Nanobody variants against a bacterial heme-binding protein

The site on this heme-binding protein from Pseudomonadota mixes nonpolar helix surface with charged side chains of both signs. A binder has to cover the nonpolar atoms while leaving nearby charges with water or a polar partner. Every structure and binding outcome here is computed; nothing is measured.

Target: MELPTKKVLTLEAAKAAMAACEATANRNGWKVVIAIVDDGGHAILVQRLDGTQWSSIDTALGKARAAIAWKRPTRLLEEMVNTGRTSFLSVPGPFAFLQGAVPVETGGQVIGAIGVSGVKASDDEIVAIAGAAVIT

Starting nanobody: QLQLVESGGGLVQAGGSLRLSCTASGSVSDMGWFRQGPGKEREFVAVIFRLGDKTEYVDSVKGRFTISRDNAKNTLYLQMNSLKSEDTAVYYCAASRSPYRPLKYWGKGTRVTVSS

The two are predicted to dock like this:
């Protein structure tokens, strides 16, 4: 039996993505927490910009974990709940089903996720999109 | 290999308007615009998601820029109104090939210069 290989999201790549997230947030005056997790949902980097409320720390992590767990932007997970599938909230685990997180991929493989919290959910997502765009 | 070709850039006076286009050579899903000003890093401008046609904009362009797409022509647009000198940049089209995937395919850019 030959098992598949996978690419991993390295600290170096996560730092590059984090820099793009931070630049996007700073350019727009957004105070956020940015969390980058690997394919197991474990934190590689968490960065809280000065002035961001502390409730955003676990929220950003929870968004990132949900994005990698379902390999979907959390916008879609939030939409599913808001349109009536509230039983989805019973899924065990430390997830935040709120817009603001997106998967990170390379070569067609999802290798981690970026979650952002601190401002309007669509602006959180813009920060995450900007970071994910760095990884090719 | 997917190719994205931007057009419509040029020189325009402050307060003027310009429409950018980006044509994709193959199947695309989510699409967006980034820009890079002189001596600055590339920054997000706007995105349009294929599913639901939702759009997101950075605050600095809201009310002035409109992102749209024509799926029949496989073309993305950026209508830029009330242009300011700080909008001067090379504008890049970005796309994903599948829903829910990052914008990782890039065009070569089209230059926009806003004169004061």
């Amino acid at each position: 039996m030959e098992l598949p290989t996978k690419k991993v999201l390295t600290l170096e790549a996560a730092k590059a993505a984090m820099a793009a997230c931070e630049a996007t947030a700073n350019r727009n005056g957004w105070k956020v927490v940015i969390a980058i997790v690997d394919d197991g949902g474990h934190a590689i980097l968490v960065q809280r910009l000065d002035g961001t409320q502390w409730s955003s720390i676990d929220t950003a992590l929870g968004k990132a974990r949900a994005a990698i767990a379902w390999k979907r932007p959390t916008r879609l997970l939030e939409e599913m709940v808001n349109t009536g599938r509230t039983s989805f909230l019973s899924v065990p685990g430390p997830f935040a089903f709120l817009q603001g997180a997106v998967p990170v991929e390379t070569g067609g493989q999802v290798i981690g996720a970026i979650g952002v919290s601190g401002v309007k959910a669509s602006d959180d997502e813009i920060v995450a999109i900007a970071g994910a765009a760095v990884i090719t | 290999q997917l190719q994205l070709v931007e057009s419509g850039g040029g020189l325009v006076q402050a307060g003027g308007s310009l429409r950018l286009s980006c044509t994709a050579s193959g199947s695309v899903s989510d699409m967006g615009w980034f820009r890079q000003g002189p001596g600055k890093e590339r920054e997000f401008v706007a995105v349009i998601f294929r599913l639901g046609d939702k759009t997101e904009y950075v605050d600095s362009v809201k009310g002035r820029f409109t992102i749209s797409r024509d799926n029949a022509k496989n073309t993305l647009y950026l209508q830029m109104n009330s242009l300011k000198s700080e909008d001067t940049a090379v504008y890049y089209c970005a796309a994903s090939r599948s829903p829910y995937r990052p914008l990782k395919y890039w065009g070569k850019g089209t230059r926009v210069t806003v004169s004061s």

Numbering is sequential along each chain and follows no antibody scheme. CDR1, CDR2 and CDR3 are the nanobody's variable loops. Each design is made from the best design so far and compared with it.

Design 1. Predicted binding for the V47G, L103W variant is far weaker than for the start. Binder Val47, at the base of CDR2, and Leu103, in CDR3, only graze target Ile129, with Leu103 also brushing Ala133. The variant cannot be placed reliably on the target. Glycine may loosen the strand or tryptophan may crowd the interface, but their effects are inseparable. Neither is kept.

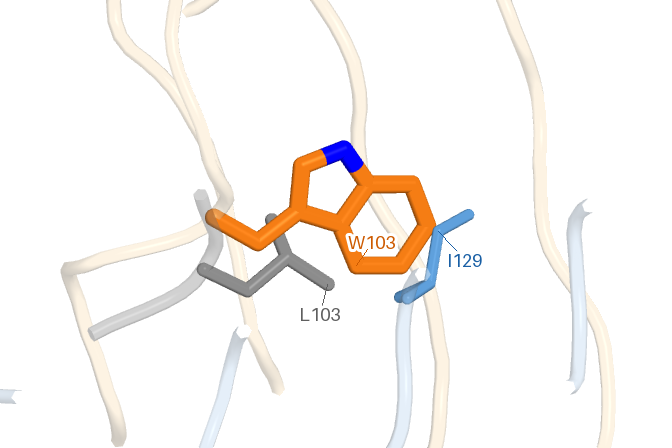
L103W beside target Ile129, with the old side chain gray, the new one orange and the target blue. These views use one predicted model apiece and draw its polar contacts as dashes; the text counts only contacts that most of the models share.

Design 2. Y100H, in CDR3, is predicted to enhance affinity and is carried forward. Histidine lies against target Arg72, Pro73 and Leu76 just as tyrosine does, so either flat ring seems to suit this patch. Binder Lys54 loses its salt bridge to target Glu79, and the contacts do not explain the gain.

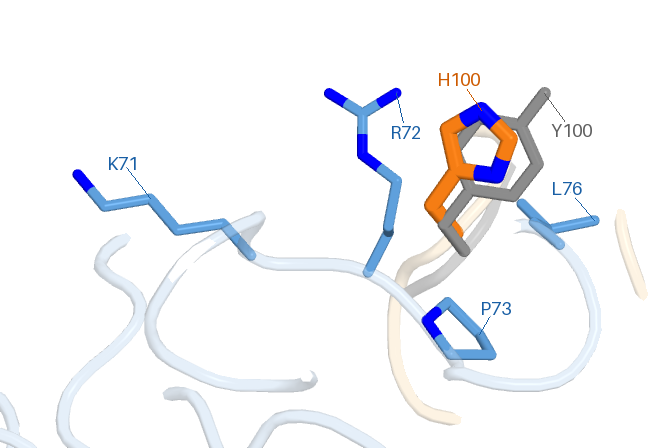
Y100H with target Lys71, Arg72, Pro73 and Leu76.

Design 3. Introducing H100L sharply decreases modelled affinity. The packing against target Arg72, Pro73 and Leu76 gives way to an uncertain binding mode. Proline and arginine often stack on flat rings, which branched leucine cannot offer, so hydrophobicity alone appears insufficient. Histidine stays.

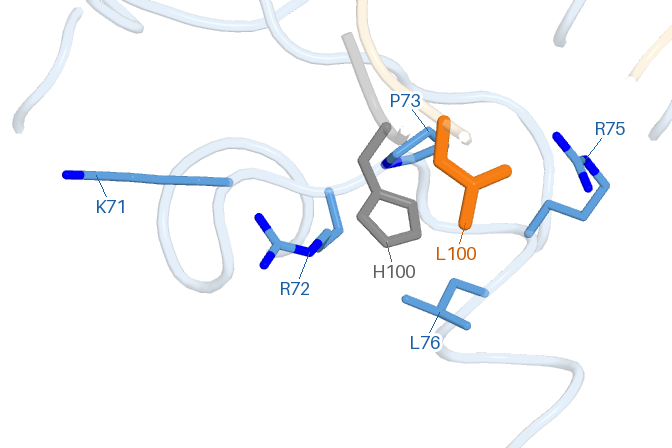
H100L with target Lys71, Arg72, Pro73, Arg75 and Leu76.

Design 4. The computed consequence of V47I for complex formation is a loss. Both side chains just reach target Ile129, but binder Phe49 stops packing on that residue, perhaps because the extra carbon shifts the fit. A restored salt bridge from binder Lys54 to target Glu79 and a hydrogen bond from binder Arg101 to the target's Gly108 backbone do not compensate. Valine stays.

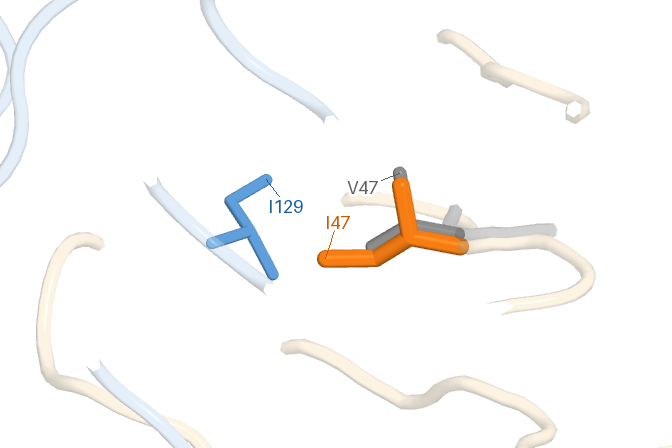
V47I beside target Ile129.

Design 5. The verdict on K54L is much poorer predicted binding. In the best design so far, this CDR2 lysine only skims target Arg75, Glu79 and Gln99; with leucine, no dependable complex emerges. Such polar surroundings may suit a charged side chain even without a steady salt bridge. Lysine stays.

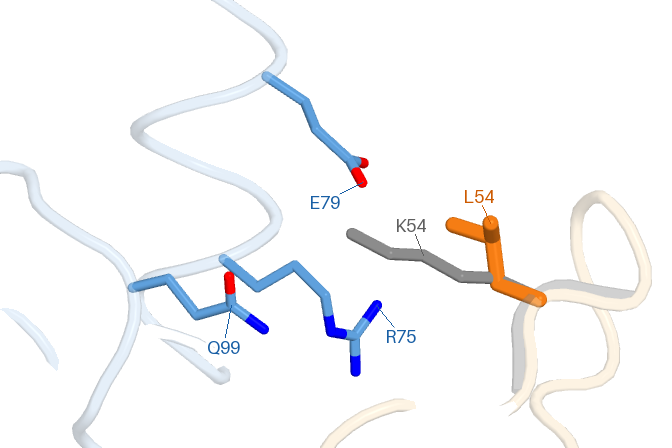
K54L overlaid on the earlier pose, with target Arg75, Glu79 and Gln99.

Design 6. Modelled binding for the E56Y, H100Y, P102S variant is stronger than for the best design so far. In CDR2, Tyr56 keeps the hydrogen bond to target Gln99 and the packing on Ser122 and Ile126, adds packing on Gln99, and removes a negative charge near Glu125. In CDR3, Tyr100 packs on target Arg72 and Leu76 but not Pro73. Binder Ser102 touches target Glu105 more lightly than proline does, and binder Arg101 gains target Val110. All three mutations go forward, though this design cannot apportion credit.

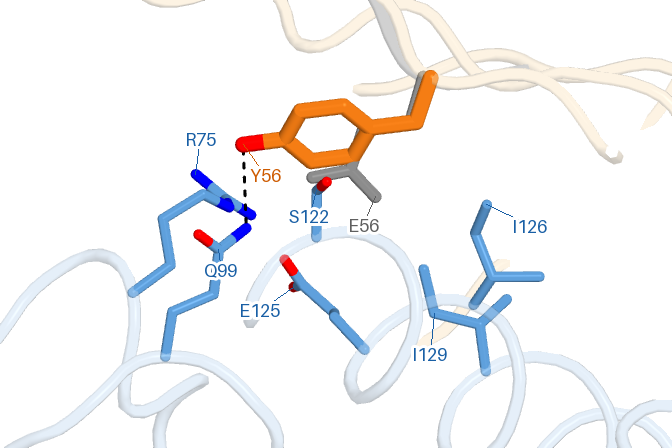
E56Y with target Arg75, Gln99, Ser122, Glu125, Ile126 and Ile129.

Design 7. F49Y, in CDR2, is predicted to reduce affinity greatly. The ring still meets target Arg75 and its new hydroxyl hydrogen-bonds to Glu125, but packing on Ile129 disappears. Elsewhere, binder Tyr100 gains target Pro73 and binder Arg101 loses target Val110. The polar bond seems a poor trade for nonpolar contact, and the mutation is dropped.

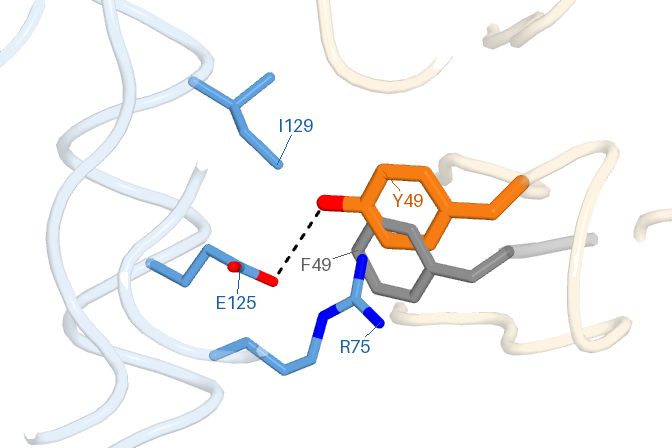
F49Y with target Arg75, Glu125 and Ile129.

Design 8. Introducing F49M lowers expected affinity steeply. Phenylalanine rests against target Arg75 and Ile129, whereas the methionine variant finds no convincing position. A flexible nonpolar chain apparently cannot replace the rigid ring, which is retained.

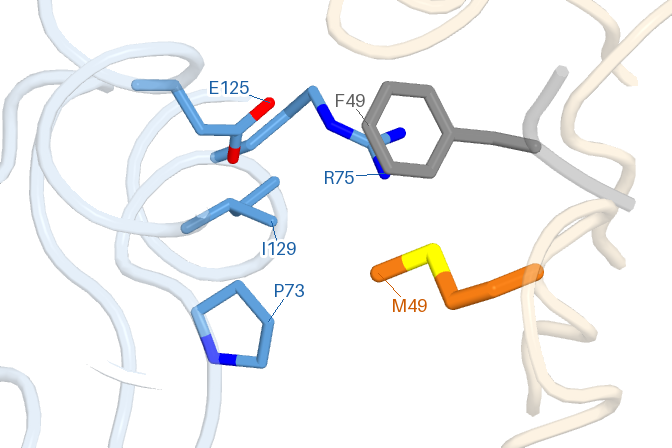
F49M with target Pro73, Arg75, Glu125 and Ile129.

Design 9. For D30F, in CDR1, the computed effect on binding is a large loss. Binder Asp30 makes only glancing contact with target Arg75, yet the variant's placement becomes unreliable. Aspartate may attract the arginine from a distance or support the loop's shape, and it stays.

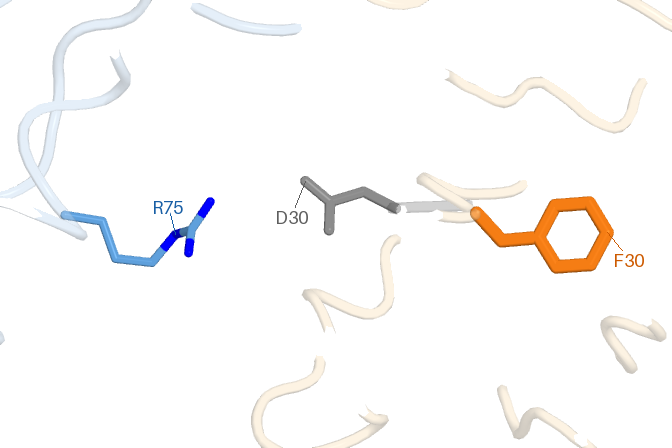
D30F overlaid on the earlier pose, beside target Arg75.

Design 10. The result for S29Y with F49R is far poorer predicted binding, with no well-defined complex. Binder Ser29, in CDR1, has no consistent target contact, while arginine at 49 would bring positive charge to where phenylalanine meets target Arg75 and Ile129. Repulsion is plausible, but neither mutation is isolated. Both are dropped.

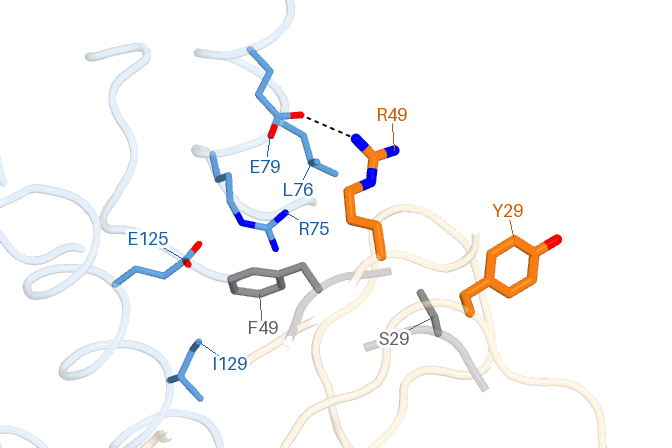
F49R and S29Y with target Arg75, Leu76, Glu79, Glu125 and Ile129.

Design 11. Computed binding strength for F49I is far below that of the best design so far. Packing on target Arg75 and Ile129 is replaced by an unresolved pose. Like methionine, isoleucine is nonpolar but lacks a flat face, which again suggests that shape matters. Phenylalanine stays.

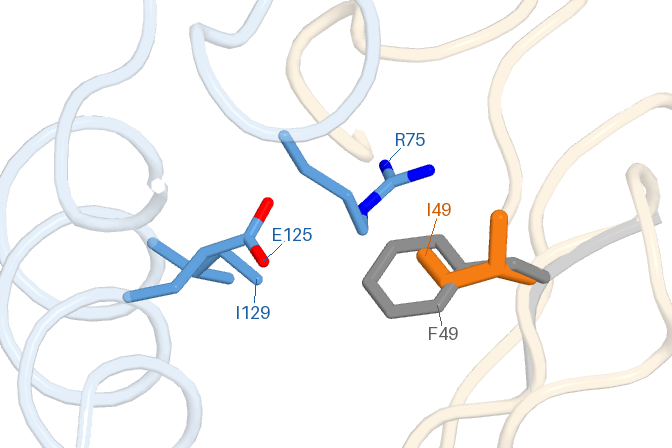
F49I overlaid on the earlier pose, with target Arg75, Glu125 and Ile129.

Design 12. Y56E enhances modelled affinity and is carried forward. Glutamate keeps the hydrogen bond to target Gln99 and the packing on Ser122 and Ile126, although it gives up packing on Gln99 and sits near like-charged Glu125. Binder Lys104 gains a hydrogen bond to the target's Ile135 backbone, which may help. The binder now differs from the start only by P102S, which points to that mutation as the useful part of design 6.

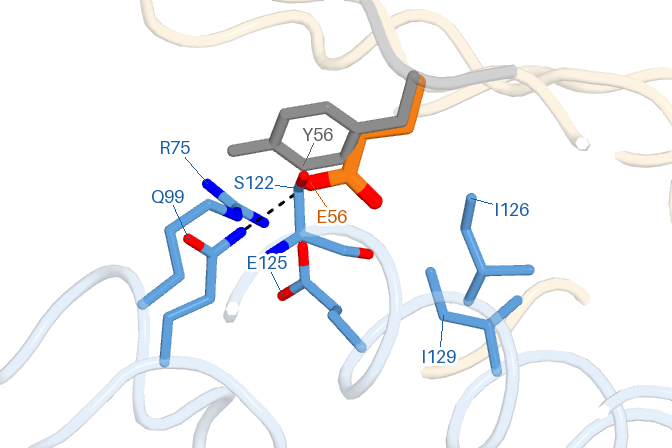
Y56E with target Arg75, Gln99, Ser122, Glu125, Ile126 and Ile129.

Design 13. Introducing F49E, Y100D and K104N greatly decreases predicted affinity and leaves the pose uncertain. The mutations remove the rings that meet target Arg75, Ile129, Arg72 and Leu76, plus the CDR3 lysine that bonds to the target backbone at Glu105 and Ile135. Acids near arginines may not repay the lost packing, but the causes are entangled. None is kept.

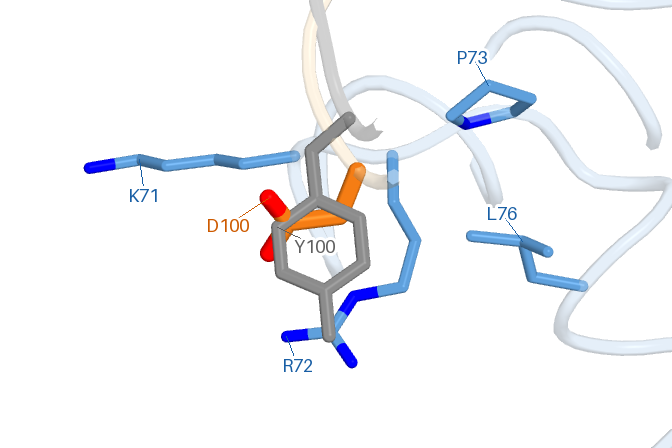
Y100D with target Lys71, Arg72, Pro73 and Leu76.

Design 14. Together, K54H, Y100A and K104R bring a large loss in computed binding, and no credible complex. In the best design so far, binder Lys54 again pairs with target Glu79. Histidine is shorter and mostly neutral, alanine cannot cover target Arg72 and Leu76 as tyrosine does, and arginine may not reproduce the backbone bonds of binder Lys104. Any could contribute, and all are dropped.

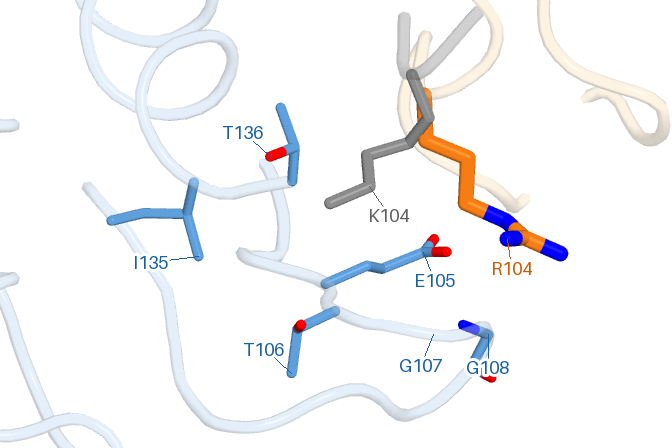
K104R with target Glu105, Thr106, Gly107, Gly108, Ile135 and Thr136.

Design 15. The verdict on V47T with F49E is much poorer expected binding, with the binder's position unsettled. Both put polar groups where nonpolar ones face target Ile129. Losing phenylalanine could suffice, given the other replacements there, but threonine's share is unknown. Neither is kept.

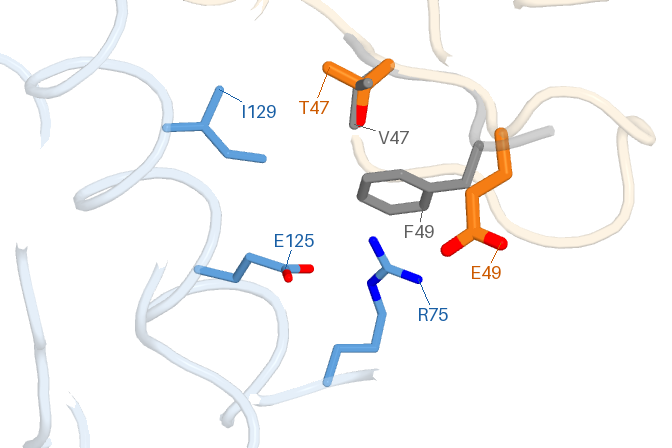
F49E and V47T overlaid on the earlier pose, with target Arg75, Glu125 and Ile129.

Design 16. Predicted binding for V28T is about level with the best design so far. Neither side chain at this CDR1 position holds a lasting target contact, and their similar shapes probably make the exchange harmless. Valine stays.

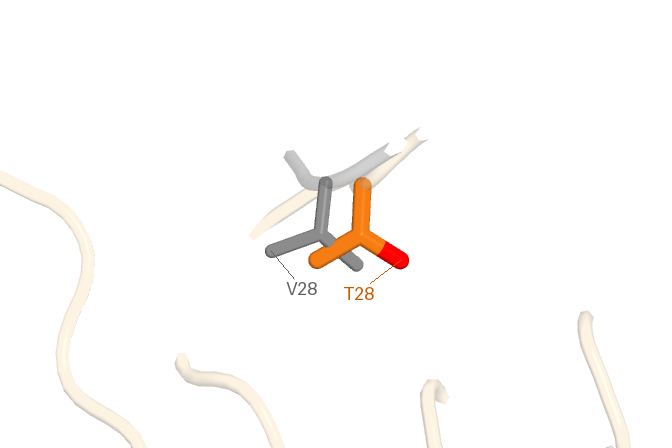
V28T, with no target residue near enough to draw.

Design 17. P99E with S102T, both in CDR3, is predicted to enhance affinity, and both are kept. Binder Glu99, like proline, only brushes target Pro73 and Leu76. Binder Ser102 grazes target Pro103, Glu105 and Ala132, whereas threonine packs on target Val102 and Ala132. Its added methyl may explain the gain, though it is not tested alone. The salt bridge from binder Lys62 to target Asp123 is lost.

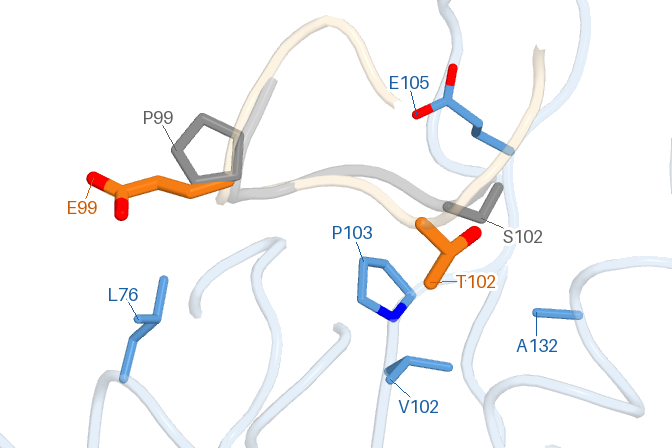
S102T and P99E with target Leu76, Val102, Pro103, Glu105 and Ala132.

Design 17 is the best overall. It differs from the start by P99E and P102T, is predicted to bind far better, and has a confidently modelled interface.

Final nanobody: QLQLVESGGGLVQAGGSLRLSCTASGSVSDMGWFRQGPGKEREFVAVIFRLGDKTEYVDSVKGRFTISRDNAKNTLYLQMNSLKSEDTAVYYCAASRSEYRTLKYWGKGTRVTVSS

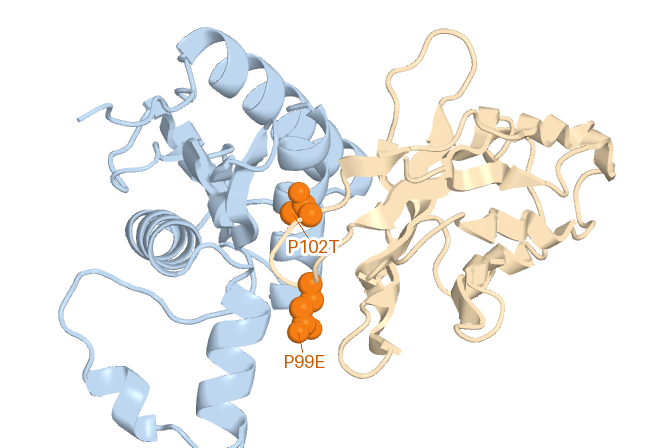
The final complex, with the target pale blue, the binder pale orange and the side chains changed by P99E and P102T as orange spheres.

The predictions favor a binder that covers the target's nonpolar helix face with aromatic rings: Phe44 on target Ile126 and Ile129, Phe34 and Trp106 on target Ala133, and Phe49 on target Arg75 and Ile129. Of these, only Phe49 is varied, and even tyrosine, methionine and isoleucine fare far worse. At binder position 100, they favor a flat ring, histidine or tyrosine, against target Arg72 and Leu76. At binder position 102 they favor serine or, alongside Glu99, threonine.

Around this core, the favored binder residues are polar. Glu56 is preferred to tyrosine beside target Gln99, and lysine to leucine at 54, while Glu43 pairs with target Arg27, Arg101 pairs with target Glu105, and Lys104 bonds to the target backbone. The predictions argue against removing the rings at binder positions 49 and 100, enlarging Val47, or placing large nonpolar side chains at Asp30 and Lys54, however slight their contacts look.